Q: What surface of the target does the binder cover?

A: The target is a Staphylococcus sigma factor, possibly a single domain of it. The binder, a nanobody, covers a helical face with hydrophobic residues flanked by charged ones, and a neighbouring loop. All structures and outcomes here are computed, with no experiment behind them.

Q: The target sequence is MLQRTNHQEPTPVSKSTWQDIHFLIDLLEKLQPHILKCLNHFSIHPDDKEDLQQEIFFKLFKALRQFDFSKEIPLAHYVNRTIKNAKNDYIRKKLADLRRQRLLENEMLISVQMLRQARQTDEIILKKKH

The starting nanobody is QVQLVESGGGLVQAGGSLRLSCAASESISSFLGIGWFRQAPGPEREFVATIRLRGGRTYYRNSVKGRFTISRDNAKNTVYLQMNNMKPEDTAVYYCAALTLDSDGLTLRYSYWGQGTQVTVSS

Predicted structure:
């Protein structure tokens, strides 16, 4: 087994290989119909869909640049796991945003109640001077 | 239906040159790449060279580096393999194949193959 000769045996390229950027973009473009199909079957706000699609694109770009594309490669497990993880991240982020929004609404409501109470107190003070 | 047709094979003396052509029935820009493979007597086809059709990056088997050059002509939907300083061990049936993304399995695969062209190098 000749592991040290770069000239005679195509060895698996490790994580240190920077792949042809043009090839990776071409591959990612061909993966977009599958990614879009997965996102269309996922409950996602329409305003967020393009952002999530872009996030998945970048995650796949970083991961796929490490592969040895001189060989045939089954990508399904990796692509689908990346999509699944991105969907889960989206759900967690959305729930956190909703909790934060509810907290802000409660603080605003408390502030309005405090202003109303301060006005009522001021009106009572004014009536007593009379 | 995608079809690939090789041509340019034949008999050549050691040290000689041949140019193989791989003509595609549709635009080669629809593929991720086109590669050349060869089969001498034996069980497996051997990788020779490949070209990434976007960007034009090329890769070669080590034993052919400096002797073989893969290139393309997009207007003719054709990929070429220029083989110089040929040796008897280059004798084989040469195949071209198109690299695609198999949408059913999301697999990078050489999905379309030509019928092959015989190259014979005499000593």
């Amino acid at each position: 087994m000749l592991q040290r000769t770069n000239h005679q045996e195509p060895t698996p390229v490790s994580k240190s290989t920077w792949q042809d950027i043009h090839f990776l973009i071409d591959l990612l473009e061909k993966l977009q119909p599958h990614i879009l199909k997965c996102l269309n079957h996922f409950s996602i706000h329409p305003d967020d869909k393009e952002d999530l699609q872009q996030e998945i694109f970048f995650k796949l770009f970083k991961a796929l640049r490490q592969f040895d594309f001189s060989k045939e490669i089954p990508l399904a497990h990796y692509v689908n796991r990346t999509i699944k993880n991105a969907k889960n991240d989206y759900i967690r982020k959305k729930l956190a945003d909703l909790r934060r929004q509810r907290l802000l609404e409660n603080e605003m409501l408390i502030s309005v109640q405090m202003l109303r109470q301060a006005r009522q107190t001021d009106e009572i003070i004014l009536k007593k001077k009379h | 239906q995608v079809q690939l047709v090789e041509s340019g094979g034949g008999l050549v003396q050691a040290g000689g040159s041949l140019r193989l052509s791989c003509a595609a029935s549709e635009s080669i820009s629809s593929f991720l790449g086109i590669g050349w493979f060869r089969q001498a007597p034996g069980p497996e086809r051997e990788f020779v060279a490949t070209i990434r059709l976007r960007g034009g990056r090329t890769y070669y088997r080590n034993s052919v580096k400096g002797r073989f050059t893969i290139s393309r002509d997009n207007a003719k939907n054709t990929v070429y393999l220029q083989m110089n300083n040929m040796k008897p061990e280059d004798t084989a049936v040469y195949y071209c194949a198109a690299l695609t993304l198999d949408s059913d399995g999301l697999t990078l695969r050489y999905s379309y193959w030509g019928q092959g062209t015989q190259v014979t190098v005499s000593s």

How do they meet?

A: Numbering runs sequentially along each chain, without an antibody scheme. The binder's Leu32 and Leu101 lie on the target helix around Leu27, and its Arg54 forms a salt bridge with target Glu29. In CDR3, Leu106 and Leu108 hydrogen-bond, backbone to backbone, with target Leu75 and Ile73.

Q: What does L101Y do in CDR3?

A: Predicted binding is reduced. Leu101 rests against target Leu27, Lys30 and Leu31, whereas the tyrosine variant has no reliable pose. The ring is probably too bulky for this spot.

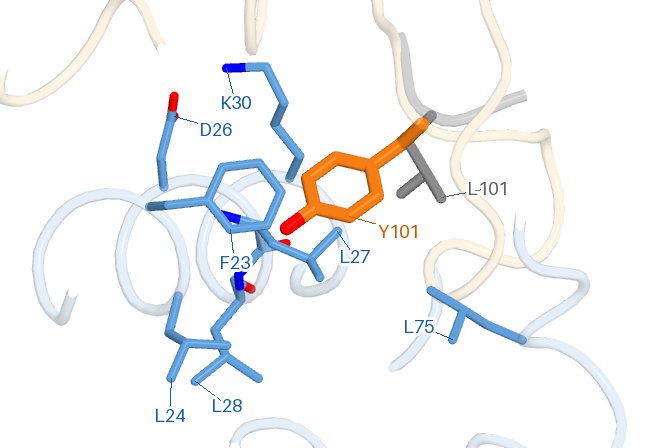
L101Y laid onto the earlier pose near target Leu27 and Lys30, with the old side chain gray, the new one orange and target residues blue. In every panel, a dashed line is a polar contact in that particular model; the text follows the consensus of the predictions, so the two can differ.

Q: And R52A, in CDR2?

A: Predicted affinity is much higher, and this becomes the working design. Alanine keeps the arginine's contact with target Phe23, but the binder shifts. Its Phe47 and Thr50 now reach target Phe69, which Leu108 leaves, and Phe47 also meets Ser70. Removing a long, charged side chain probably lets these hydrophobic surfaces settle together.

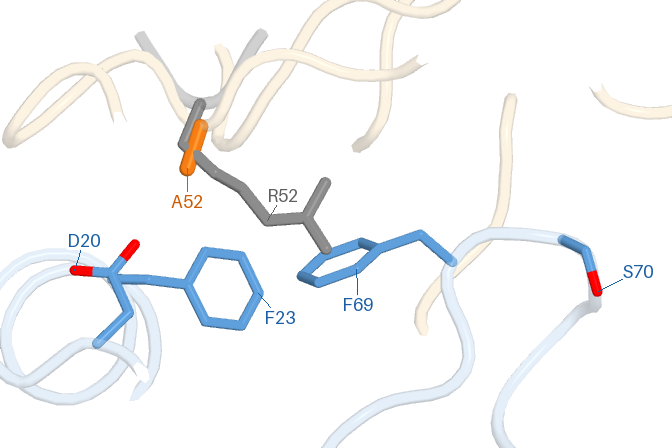
R52A with target Asp20, Phe23, Phe69 and Ser70.

Q: How about R54M with T107I?

A: The pair is predicted to be very harmful. In CDR2, methionine still lies against target His22 and Asp26 but cannot form the salt bridge to Glu29. In CDR3, isoleucine keeps target Pro74 and adds Glu72, while neighbouring Leu108 loses target Leu27 and Leu75. The lost charge pair is a plausible cause, though this variant cannot separate the swaps.

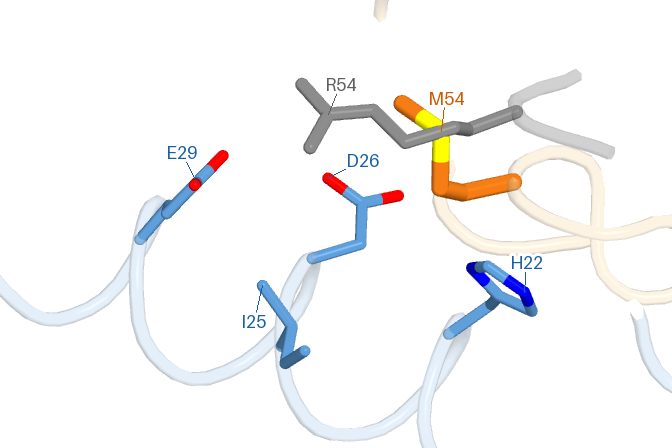
R54M with target His22, Asp26 and Glu29.

Q: What happens with G55N in CDR2?

A: By the model, it is far less likely to bind. Gly55 only grazes target His22, and with asparagine no dependable pose emerges. The loop may need glycine's backbone freedom, or may lack room for a side chain.

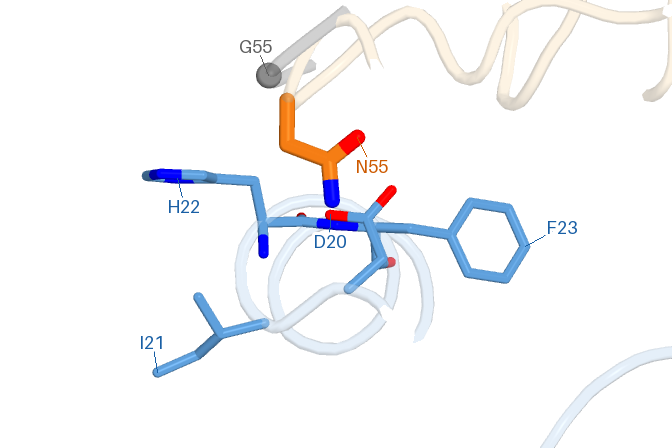
G55N laid onto the earlier pose near target Asp20, His22 and Phe23.

Q: What about L32F with L101G?

A: Predicted binding is greatly reduced. Leu32 in CDR1 covers target Phe23, Asp26, Leu27 and Lys30, next to Leu101's patch, and the variant's placement is uncertain. Phenylalanine could crowd the helix and glycine could leave a gap; either or both may be responsible.

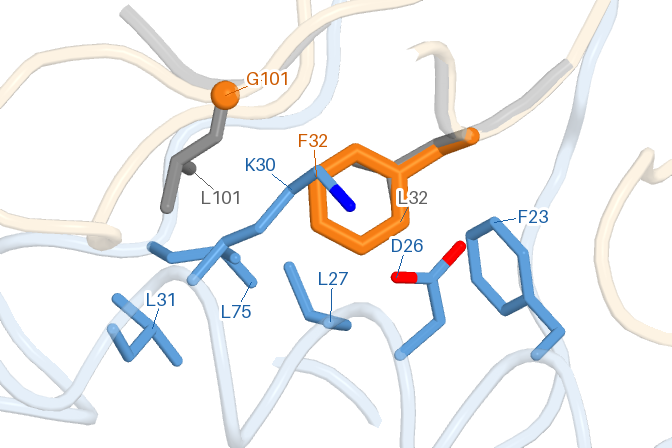
L32F and L101G laid onto the earlier pose near target Phe23, Leu27, Lys30 and Leu31.

Q: How does Y59N fare in CDR2?

A: Predicted affinity is much lower. Tyr59 hydrogen-bonds to target Asp20 and leans on Phe69. Asparagine loses the bond and hardly reaches the ring, the pose moves, and binder Phe47 also comes off Phe69. A short polar side chain seems unable to replace tyrosine's reach and aromatic surface.

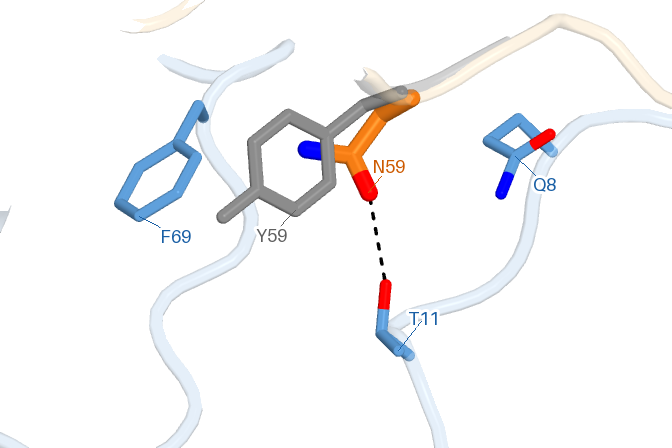
Y59N, with the old binder laid onto the new pose, near target Gln8, Thr11 and Phe69.

Q: And L99K in CDR3?

A: It is predicted to be very harmful. Leu99 contacts target Phe23 and Phe69, and the lysine variant finds no convincing pose. Burying a charge among these rings is probably costly.

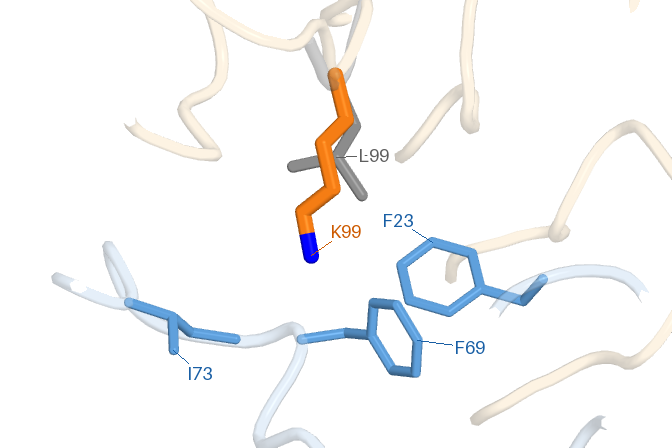
L99K laid onto the earlier pose near target Phe23, Phe69 and Ile73.

Q: What does S103L do in the same loop?

A: Predicted binding is improved, and the working design takes this swap. Serine has no consistent contact, while leucine brushes target Lys30, Pro33 and His34. Binder Thr107 also gains target Glu72. A little extra hydrophobic cover at the rim may help, although such light contacts explain the gain only partly.

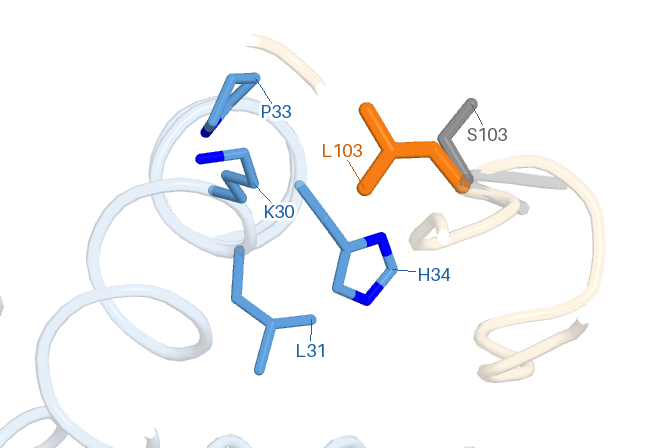
S103L with target Lys30, Pro33 and His34.

Q: What about G105D with L108I, both in CDR3?

A: The variant is more likely to bind, by the model, and both swaps join the working design. Aspartate, like glycine, just skims target Ala76. Isoleucine keeps leucine's contacts with target Leu27, Phe67, Ile73 and Leu75, including the backbone bond to Ile73. Elsewhere, binder Tyr59 gains a hydrogen bond to target Asp68, and Leu99 eases off Phe69. The contacts do not reveal which swap helps.

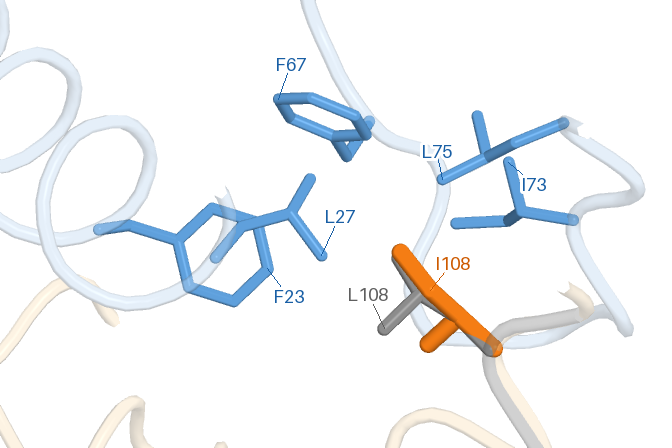
L108I with target Leu27, Phe67, Ile73 and Leu75.

Q: How does R57S fare in CDR2?

A: Predicted binding is essentially unchanged, so Arg57 stays. Serine gives up the arginine's packing on target Gln19 and its salt bridge with Asp20. Hydrogen bonds from the backbone of binder Ser29 to target Lys30, and of Gly55 and Gly56 to target Gln19, also disappear. Binder Tyr59 bonds to target Asp20 and Leu99 regains Phe69, which may compensate.

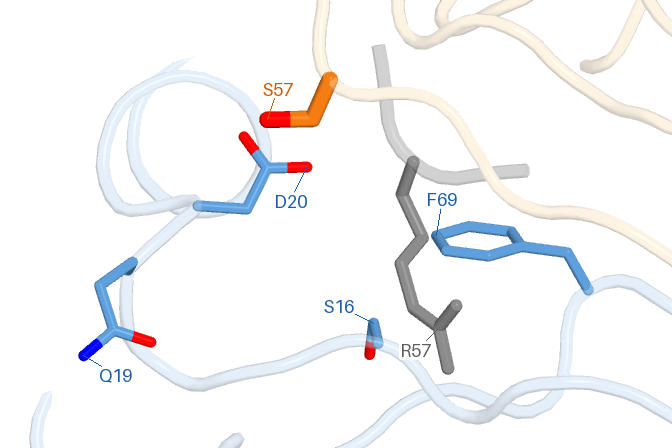
R57S with target Gln19, Asp20 and Phe69.

Q: And Y59F with L101R?

A: Predicted affinity is far lower. No trustworthy pose remains. Phenylalanine lacks the hydroxyl that bonds to target Asp68, and arginine brings bulk and positive charge to leucine's place beside target Leu27, Lys30 and Leu31. Both are plausible liabilities, and their shares are unknown.

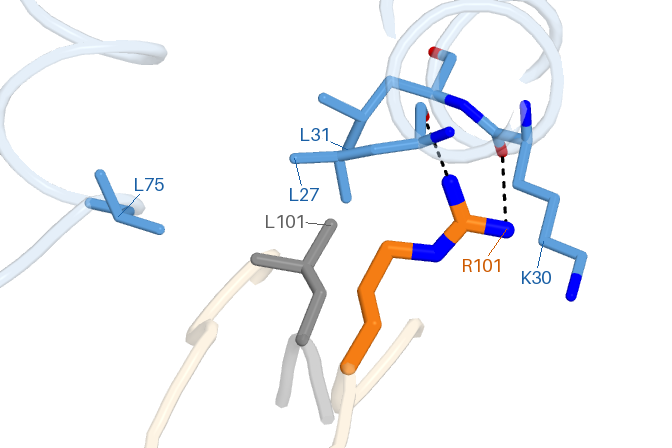
L101R with target Leu27, Lys30 and Leu31.

Q: What does R54L do?

A: It is predicted to be very harmful. Leucine keeps target His22 and Asp26 but loses the Glu29 salt bridge, as methionine does. The backbone bonds from binder Ser29, Gly55 and Gly56 go too. Since R57S sheds those same bonds at no evident cost, the salt bridge is the likelier explanation.

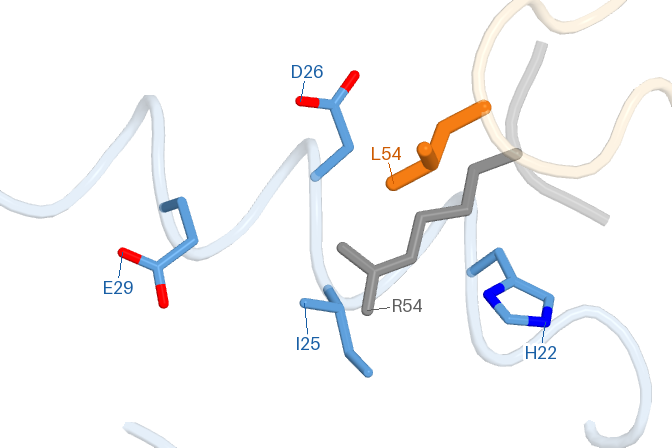
R54L with target His22, Asp26 and Glu29.

Q: How about L99W?

A: Predicted binding is reduced. Leu99 by now only grazes target Phe69, while tryptophan presses against Phe23, Phe69 and Ile73. However, binder Tyr59 loses its bond to target Asp68. The large ring may disturb its neighbours enough to outweigh the added contact.

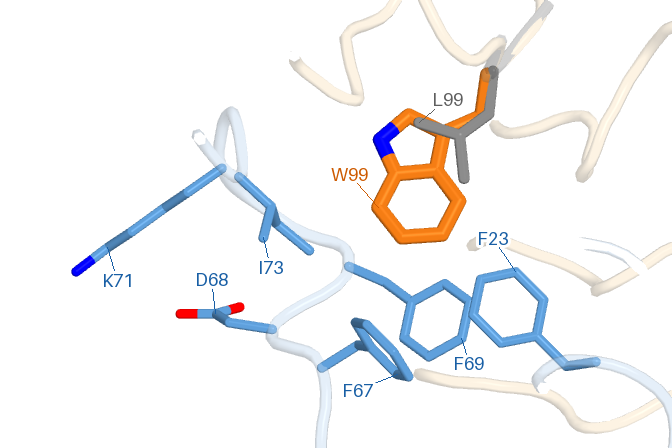
L99W with target Phe23, Phe69 and Ile73.

Q: What happens with D105N and L106F?

A: The model makes this variant less likely to bind. Asparagine skims target Ala76 as aspartate does. Phenylalanine keeps leucine's contacts with target His34, Ala76 and Val79 and the backbone bond to Leu75, and adds packing on Leu31 and Leu75. Binder Tyr59 switches from target Asp68 to Asp20. Either the added bulk or the lost charge could be responsible.

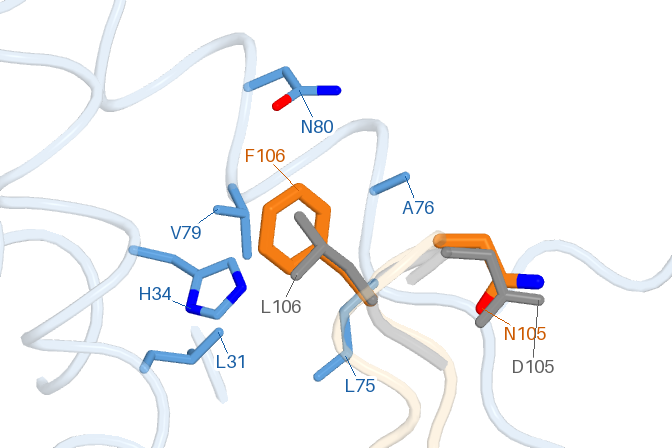
L106F and D105N with target Leu31, His34, Ala76 and Val79.

Q: And R54K with L106W?

A: Predicted affinity is lower. Lysine keeps the positive charge and the contacts with target His22 and Asp26, yet forms no salt bridge to Glu29, perhaps because it is shorter. Tryptophan retains leucine's contacts and reaches target Leu31 and Cys38, while binder Tyr59 again loses target Asp68. The result fits a need for arginine at 54, but the tryptophan may contribute.

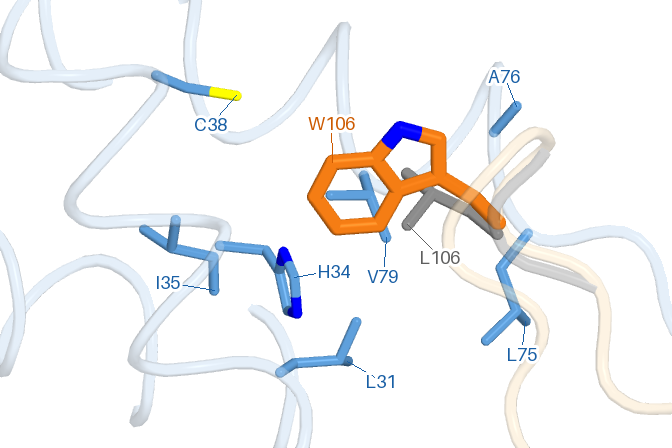
L106W with target Leu31, His34, Cys38 and Val79.

Q: What does S30T do in CDR1?

A: It is predicted to be harmless but no help, so the working design keeps serine. Both side chains make only glancing contact with target Lys30, which probably leaves the extra methyl group little to do.

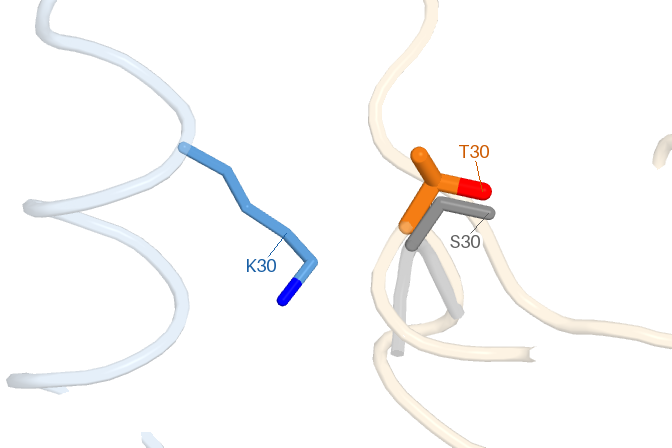
S30T with target Lys30.

Q: Which design is best overall?

A: It carries R52A, S103L, G105D and L108I. Its predicted binding is greatly improved over the start, with a confidently modelled interface. Its sequence is QVQLVESGGGLVQAGGSLRLSCAASESISSFLGIGWFRQAPGPEREFVATIALRGGRTYYRNSVKGRFTISRDNAKNTVYLQMNNMKPEDTAVYYCAALTLDLDDLTIRYSYWGQGTQVTVSS

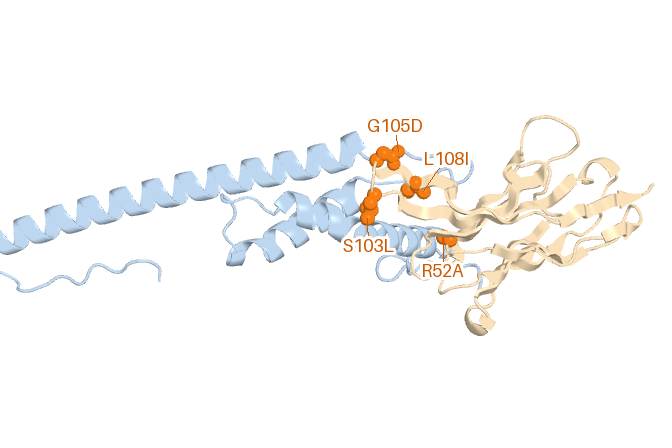
The final complex, target pale blue and binder pale orange, with side chains that differ from the start as orange spheres.

Q: What does this target want from a binder?

A: The predictions favor medium-sized aliphatic side chains over the hydrophobic face around target Phe23, Leu27, Leu31 and Leu75. The binder supplies Leu32, Leu101, Leu106 and Ile108, with the last two also pairing their backbones with the target loop. Leu99 sits at the edge of this core and Leu103 at the rim.

In CDR2, the model favors a small residue at 52, apparently letting Phe47 and Thr50 reach target Phe69, along with glycine at 55 and tyrosine at 59. Arginine at 54, paired with target Glu29, seems to matter, whereas the salt bridge from Arg57 appears dispensable.

The predictions argue against hydrophobic replacements for Arg54, lysine or tryptophan at 99, and tyrosine at 101. Aromatic rings at 32 and 106, and glycine or arginine at 101, also look unfavorable, though these appear only alongside other swaps. On this surface, more contact does not reliably mean higher predicted affinity.